Nanobody variants against the hydrogenase-1 expression protein HyaE

Target, HyaE from Rhodobacterales: MTHPLVTRLTEEFGFPAFDDRVAFDAWRDRPGVQVAFVPGDAARNLETPDVAVILPELHMTFQRAFVVCVVGDGIERELRNETGVLKTPSLIFFRDGICLGGIARVRDWDDYMARIPRFLAARPAAEAPAVPTPAA

Starting nanobody (VHH): QVQLQESGGGLVQAGGSLRLSCAASGFSFRNYFMGWYRQAPGKEREFVAAIAYAGFTLYADSVKGRFTISRDNAKNTVYLQMNSLKPEDTAVYYCAASRHIFTKRWDYWGQGTQVTVSS

The two are predicted to dock like this:
């Protein structure tokens, strides 16, 4: 049973929902940072609506620096197993199609404020010069 | 020690306005969902408005368009601006705080402030 606050993410905030792995992979495999919300069992877990309330707050606070989707029941288990982010509800972070890890379970607001910038700032260590391509 | 201290209540004529304040201490204010409830004599306490951590708001249908909740994290204060007041808004208004509204419900409550709207 889908919780109204999870439905609100798609219907009010326009975040896509994926229940098909091919569609999810195509959405995730883009430049930039993607955040997949894995709701888990909203009928049993009161943390799910708490994270669903928090997610648009995060999106606005970080000035829409990432795109968001809602993960459907049909792909949730596979995604949890592949990423190692096993507990739900969770936010799983990807950059350029590569999993950066996640934040499992509901957290205090300050914990999100401490953790999310690290995912967003996944710059190379100190912009250390990779072996430069010949250019200048 | 956690405290929620409401202020700004009073007697007002119908159609008038009041602004309630709730000063919070003893907890990390910005980590909390803040809300207002009210209780009229002989009735159950009912939801009025809530404001999330970064400013998204929720309102009871009976107050939409007339009441505005806001917060000032620098002052650890939540406000309720009440416009176009009606006699049916007469109640004791309570400030409430919750870390996570579904898993923690409302952790803390103020003692309330009386609002009386005369016809």
């Amino acid at each position: 049973m889908t919780h109204p606050l999870v439905t609100r993410l798609t219907e009010e905030f326009g975040f896509p929902a994926f229940d098909d792995r091919v569609a999810f992979d195509a959405w995730r495999d883009r430049p930039g940072v993607q955040v997949a919300f894995v709701p888990g069992d909203a009928a049993r877990n009161l943390e799910t609506p708490d994270v669903a309330v928090i997610l648009p707050e995060l999106h606005m606070t970080f000035q829409r620096a990432f795109v968001v989707c809602v993960v459907g029941d049909g792909i949730e288990r596979e995604l949890r197993n592949e990423t190692g982010v096993l507990k739900t509800p969770s936010l799983i972070f990807f950059r350029d199609g590569i999993c950066l890890g996640g934040i499992a379970r509901v957290r205090d607001w300050d914990d999100y404020m401490a953790r999310i910038p690290r995912f967003l700032a996944a710059r190379p260590a100190a912009e250390a010069p990779a072996v430069p391509t010949p250019a200048a | 020690q956690v405290q929620l201290q409401e202020s700004g209540g009073g007697l007002v004529q119908a159609g008038g306005s009041l602004r309630l304040s709730c000063a919070a201490s003893g907890f990390s204010f910005r980590n909390y969902f803040m809300g207002w409830y009210r209780q009229a004599p002989g009735k159950e306490r009912e939801f009025v408005a809530a404001i999330a951590y970064a400013g998204f708001t929720l309102y009871a249908d009976s107050v939409k368009g007339r009441f505005t909740i806001s917060r000032d994290n620098a002052k650890n204060t939540v406000y309720l601006q009440m416009n176009s007041l009606k006699p049916e808004d007469t109640a004791v208004y309570y400030c409430a705080a919750s870390r996570h509204i579904f898993t923690k419900r409302w952790d803390y409550w103020g003692q309330g402030t009386q609002v009386t709207v005369s016809s």

The site on HyaE is mostly helical. It offers hydrophobic surface at L5, P49, V53, I54 and W109, interspersed with the acidic E47, D50, E57 and D110, while loops add L46 and V106 to D108. The nanobody's CDR1 meets target V53 and D110, CDR2 gathers around target E57, and CDR3 sits over target D50 and reaches D108.

All structures and effects here are predictions, with no binding measurements behind them. Numbering is sequential along each chain and follows no antibody scheme. Every swap is in the nanobody, and each step is compared with the working design, meaning the best variant so far.

Step 1. A54R in CDR2 and T103S in CDR3 are together predicted to improve binding. R54 keeps alanine's backbone hydrogen bond to target E57 and its packing against E57 and W109. S103, like threonine, lies against target L46 and E47 and hydrogen bonds to D50. Binder R30 and N31 lose some contact with target D110, so the contacts don't explain the gain. Extra positive charge may suit this acidic site, but neither swap is tested alone. Both enter the working design.

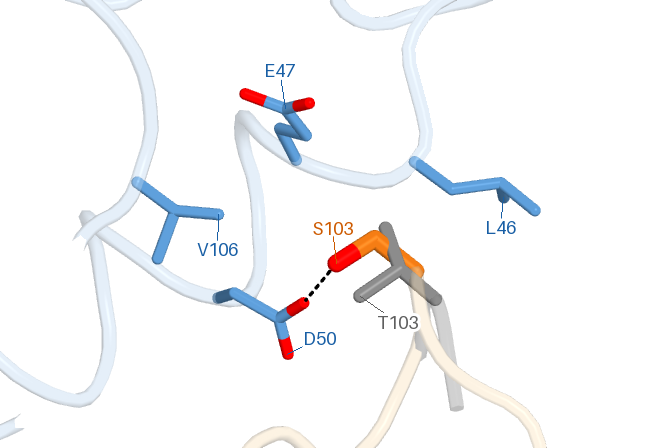
T103S beside target L46, E47 and D50, with the old side chain in gray, the new one in orange and target residues in blue. Here and below, any dashes link polar atoms that lie close in one sampled model; the text counts only contacts that most of the models share.

Step 2. With A52R in CDR2 and F102Y in CDR3, predicted affinity decreases sharply. In the working design, A52 rests against target E57, and F102 lies on target L5, L46, P49 and D50. The variant has no reliable binding pose, so its contacts are unknown. Arginine may be too bulky, or the tyrosine hydroxyl may sit badly on a largely nonpolar patch.

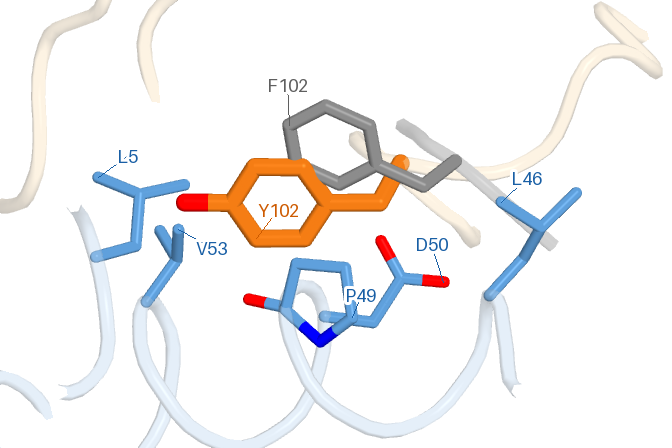
F102Y laid onto the working design's pose, near target L5, L46, P49 and D50.

Step 3. Combining A52G and L58V in CDR2 with I101N and F102H in CDR3 makes the modelled interaction much weaker. The first two swaps trim side chains that touch target E57 and L5, respectively. The others put polar residues where the binder's backbone hydrogen bonds to target D50. Lost hydrophobic packing is a plausible cause, though the new complex is too uncertain to check.

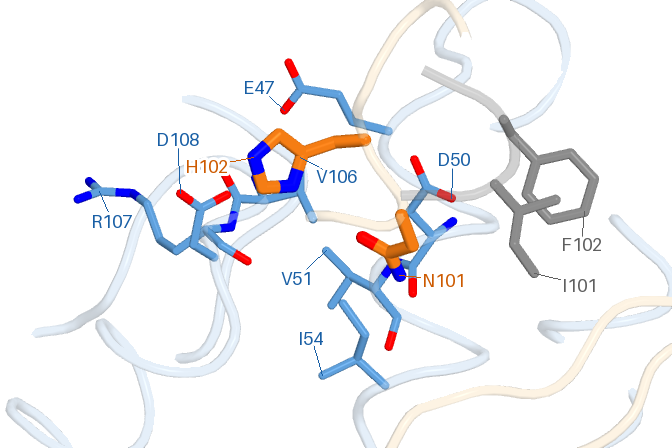
F102H and I101N superimposed on the working design's pose, with target E47, D50, I54 and V106.

Step 4. F102S alone is predicted to weaken binding greatly. Serine could in principle keep the backbone hydrogen bond to target D50, but it cannot cover L5, L46 and P49 as the phenyl ring does, and no dependable pose emerges. This single swap suggests that the ring is a hydrophobic anchor, which would also fit steps 2 and 3.

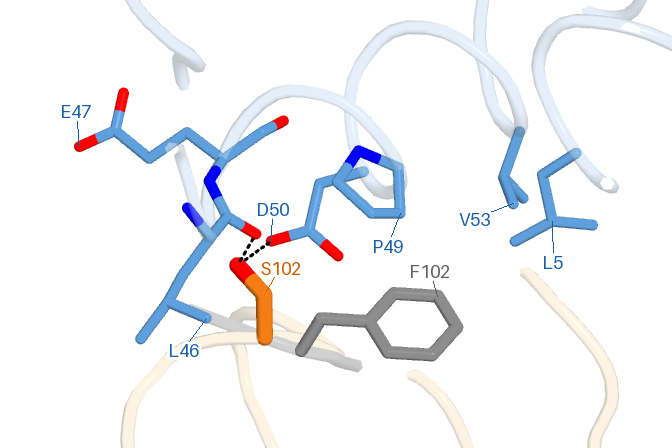
F102S among target L5, L46, P49 and D50.

Step 5. Predicted affinity is far lower after the CDR3 swaps R99Y, H100Y, I101K and F102Y. Beforehand, R99 forms a salt bridge with target D108, while H100 fits against target D50 and V106 and hydrogen bonds to the R107 backbone. The rewritten loop cannot be placed with confidence. Because the ring at binder position 102 changes too, the result says little about the other swaps individually.

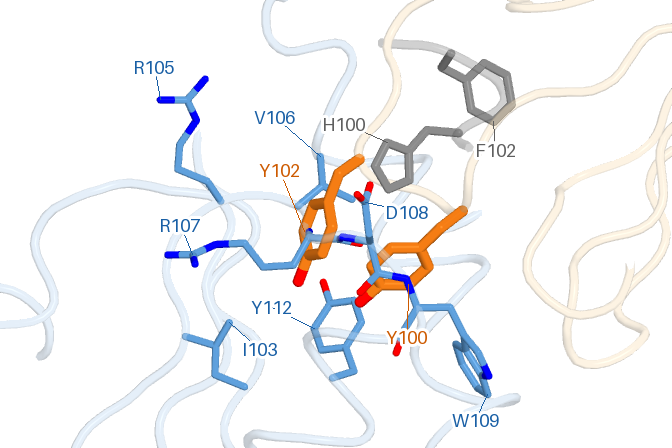
F102Y and H100Y overlaid on the working design's pose, near target V106, R107, D108 and W109.

Step 6. F33H in CDR1 is predicted to impair binding severely. Phenylalanine here touches target V53 and I54, both aliphatic, whereas the histidine variant has no well-defined binding mode. A smaller, more polar ring probably pays more to shed water and gets little back from these neighbours.

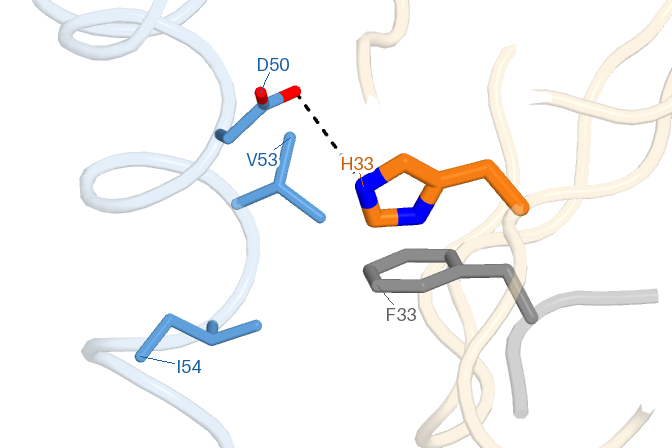
F33H next to target D50, V53 and I54.

Step 7. The swaps N31G, F56D, T57N and R99G span all three CDRs, and predicted affinity decreases steeply. The glycines remove the side chains that hydrogen bond to target D110 and pair with D108. F56D puts an acid where a ring lay against target F13 and E57, while binder T57 only grazes target R8 to begin with. There is no trustworthy pose, but a more negative binder plausibly suits this site poorly.

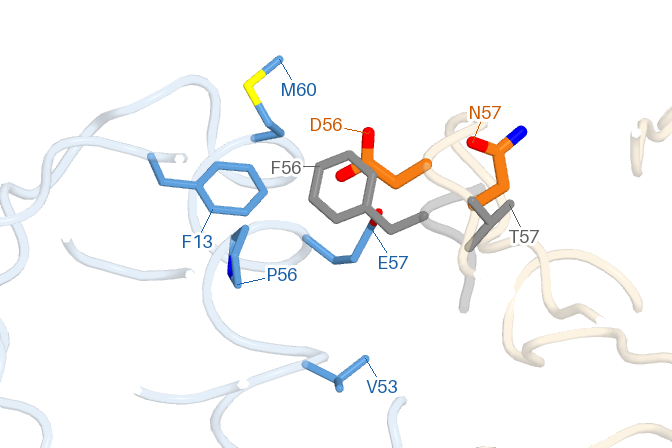
F56D and T57N with target F13, P56, E57 and M60.

Step 8. With R54F, F56N, R99F and I101R, the modelled interaction gets far weaker. The set removes the arginine lying against target E57 and W109, the ring touching target F13, and the charge paired with target D108. A new arginine at binder position 101 does not compensate. The variant's placement is unresolved, so the loss can't be traced to one swap.

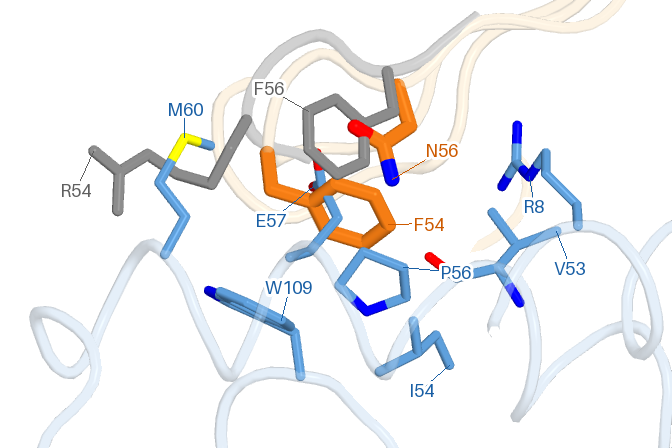
R54F and F56N laid onto the working design's pose, beside target P56, E57, M60 and W109.

Step 9. Y53R, R99Y, I101K and S103H give a much lower predicted affinity. Binder Y53 normally sets its ring against target I54 and W109, and the small S103 hydrogen bonds to target D50. Both contacts may suffer, along with the salt bridge from binder R99, although no credible pose is available to confirm it. The set adds net positive charge, so charge alone seems insufficient.

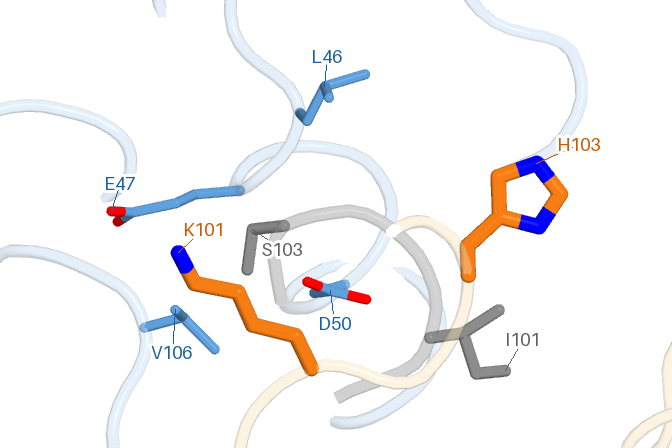
S103H and I101K superimposed on the working design's pose, with target L46, E47, D50 and V106.

Step 10. N31H, F33N, L58T and S103T are jointly predicted to weaken binding by a wide margin. The complex is too uncertain to read new contacts from. S103T merely restores the starting residue, while N31H and L58T alter side chains touching target D110 and L5. F33N is a natural suspect because, like F33H, it offers a polar group to target V53 and I54.

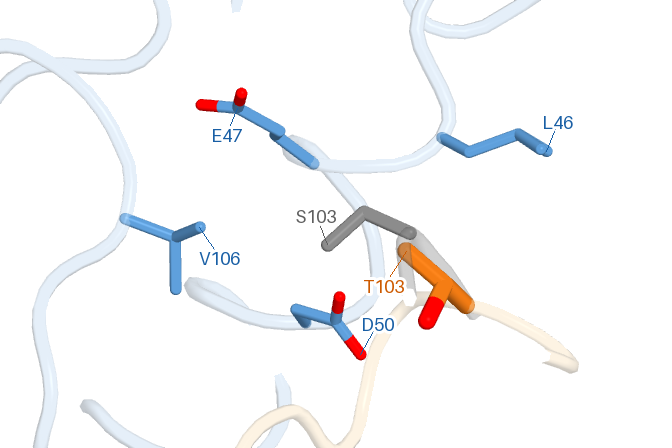
S103T overlaid on the working design's pose, near target L46, E47 and D50.

Step 11. With S103Y alone, predicted affinity decreases. Tyrosine keeps the packing against target L46 and E47 and the backbone hydrogen bond to D50, and it adds contact with target V106 and a hydrogen bond to R105. What disappears is the side-chain hydrogen bond to target D50. Serine and threonine both make it, so a hydroxyl close to the backbone appears more useful than the extra reach.

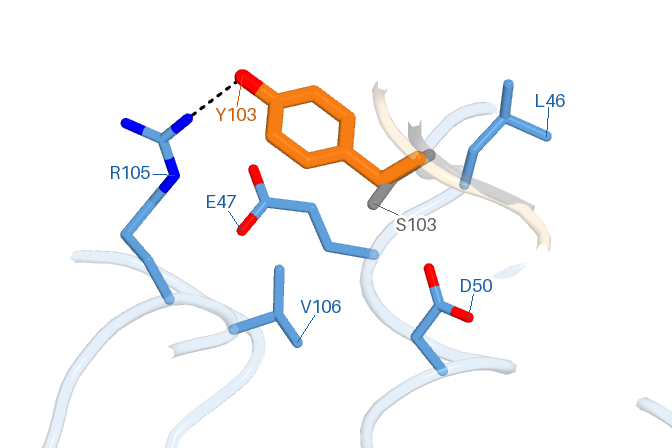
S103Y among target L46, E47, D50, R105 and V106.

Step 12. F33Y is predicted to impair binding, though less than F33H. The ring still touches target V53 but no longer I54, and binder H100 loses its hydrogen bond to the target R107 backbone. Every replacement tried at position 33 is more polar than phenylalanine, and the results suggest that even one hydroxyl disturbs the fit.

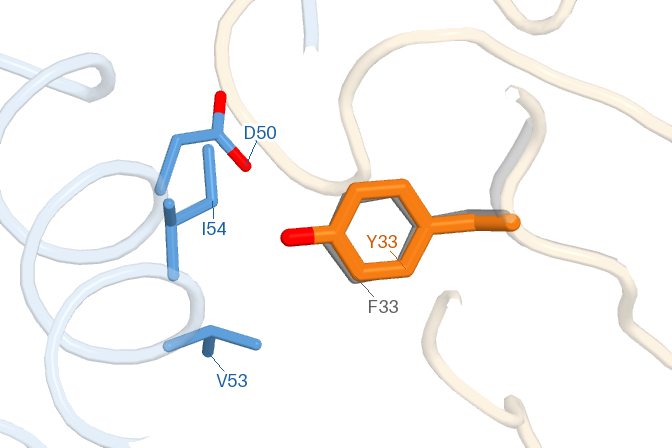
F33Y beside target D50, V53 and I54.

Step 13. Y53F in CDR2 is predicted to strengthen binding. Phenylalanine keeps the contact with target W109 and the backbone hydrogen bond to E57 but gives up packing against I54. Elsewhere, binder H100 gains a hydrogen bond to target D108. Removing the hydroxyl may let the neighbouring loops settle a little differently. F53 joins the working design.

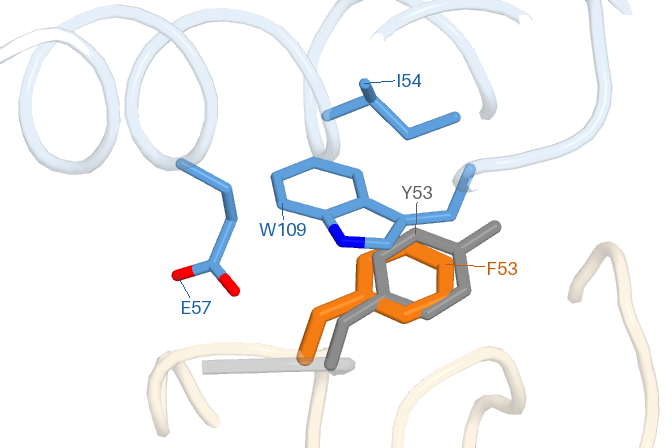
Y53F with target I54, E57 and W109.

Step 14. After R54H, L58F, R99D and H100Y, predicted affinity is far lower. At this point binder R99 forms salt bridges with target D108 and D110, so an aspartate there would probably be repelled. H100Y also replaces the imidazole bonded to target R107 and D108, and R54H removes positive charge near target E57. Binder L58 has only glancing contact beforehand. Without a reliable pose, these effects can't be separated.

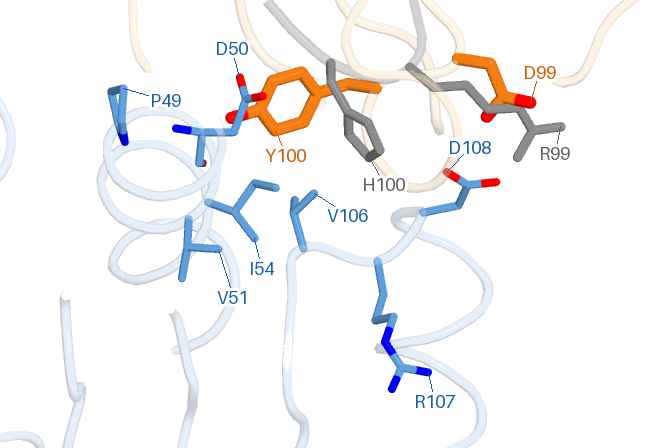
H100Y and R99D laid onto the working design's pose, near target D50, V106, R107 and D108.

Step 15. With F53Y, G55D and F56T in CDR2 and S98G in CDR3, predicted affinity increases. T56 trades the ring's packing against target F13, P56 and M60 for contact with target V53 and a hydrogen bond to its backbone. The restored Y53 touches target I54, D108 and W109 and hydrogen bonds to the R107 backbone. D55 makes a backbone hydrogen bond to target E57 despite their like charges, and position 98 has no steady contact before or after.

Binder R30 also regains its salt bridge with target D110, and N31 gains contact with target D108 and W109. Binder R99 loses some of its contacts, and A52 no longer touches target E57. The gain may come from this broader rearrangement, and no single swap can claim it. All four are carried forward.

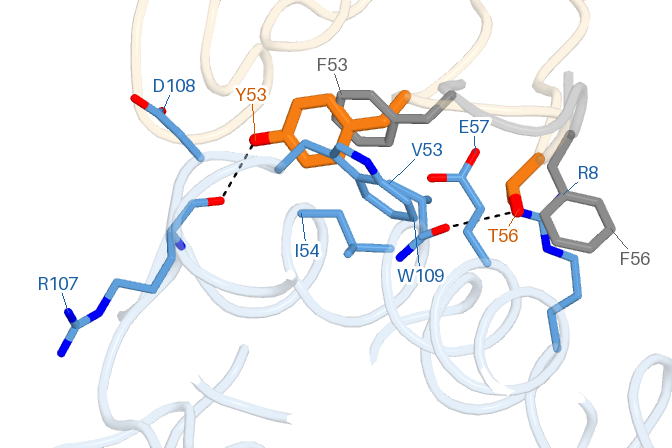
F56T and F53Y among target V53, I54, E57, R107, D108 and W109.

Step 16. R30S, D55G, T56S and H100R leave predicted affinity essentially unchanged. R100 forms a salt bridge with target D108, S56 hydrogen bonds to target E57, and G55 removes the like charge beside that glutamate. On the other side, S30 cannot keep the salt bridge with target D110, S56 lacks threonine's bond to target V53, and binder N31 loses contacts along target D108 to D110. Gains and losses seem to cancel, and the working design stays as it is.

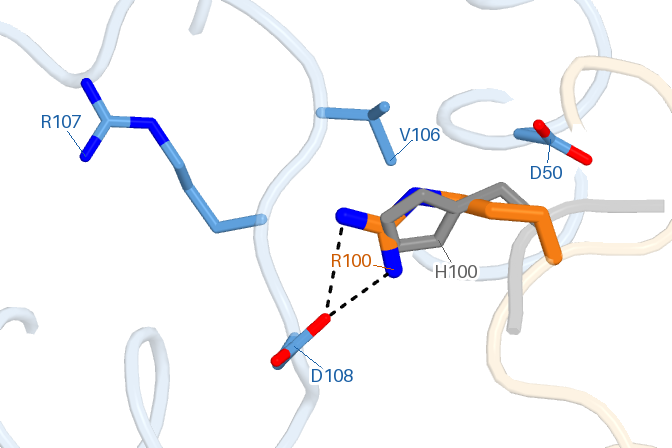
H100R next to target D50, V106, R107 and D108.

Step 17. With R30P, Y53P, R54G and I101L, the modelled interaction gets much weaker. P30 has no steady contact where arginine reached target W109 and D110. P53 retains only the packing against target W109, and G54 scarcely meets target E57, so both positions lose their backbone hydrogen bonds to that glutamate. Proline has no amide hydrogen to donate, and a neighbouring glycine may loosen the loop further. L101 keeps the backbone bond to target D50, which points toward the CDR1 and CDR2 swaps as the likelier cause.

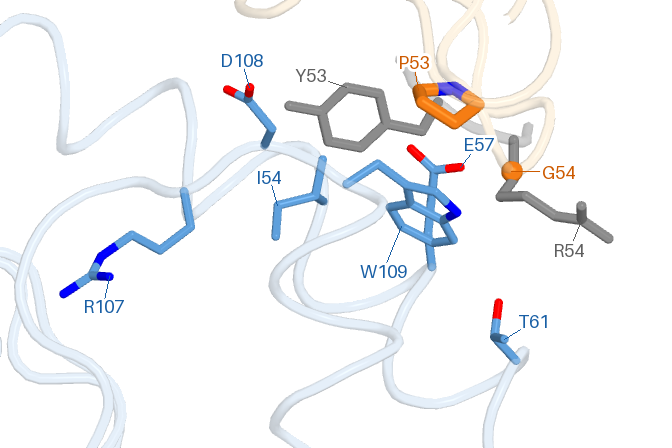
Y53P and R54G with target I54, E57, D108 and W109.

The best design overall is the one from step 15. It differs from the start by A54R, G55D, F56T, S98G and T103S, and it has a much higher predicted affinity and a confidently modelled interface.

Final nanobody: QVQLQESGGGLVQAGGSLRLSCAASGFSFRNYFMGWYRQAPGKEREFVAAIAYRDTTLYADSVKGRFTISRDNAKNTVYLQMNSLKPEDTAVYYCAAGRHIFSKRWDYWGQGTQVTVSS

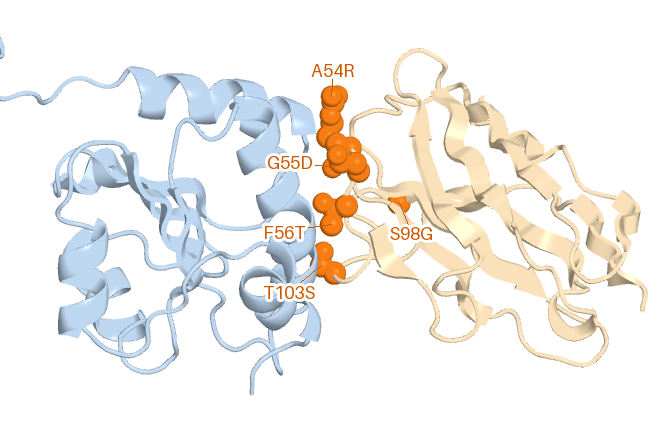
The whole final complex, with the target in pale blue, the binder in pale orange and the side chains that differ from the start as orange spheres.

Against HyaE, the predictions favor a binder that directs backbone hydrogen bonds at two target carboxylates: E57 from binder positions 53 to 56, and D50 from positions 101 to 103. Single swaps give the clearest side-chain preferences. They support phenylalanine at binder 33 against target V53 and I54, phenylalanine at binder 102 on the patch around target L5 and P49, and a small hydroxyl residue at binder 103 to reach target D50.

Binder position 53 does well with an aromatic ring against target W109, with the choice of phenylalanine or tyrosine apparently depending on its neighbours. Combined swaps give more tentative support to arginine at 54, a small hydroxyl residue at 56, histidine or arginine at 100 facing target D108, and R30 and N31 near target D110.

The predictions argue against polar replacements at binder 33 and 102, a bulky residue at 103, and probably proline in the CDR2 stretch that binds target E57. Every set that replaces binder R99 fares badly, so keeping it is prudent, although it is never tested alone and has no steady contact in the final model. Net charge is a poor guide, since the best design accommodates D55 right beside target E57, while added positive charge does not rescue variants that change the well-fitting side chains.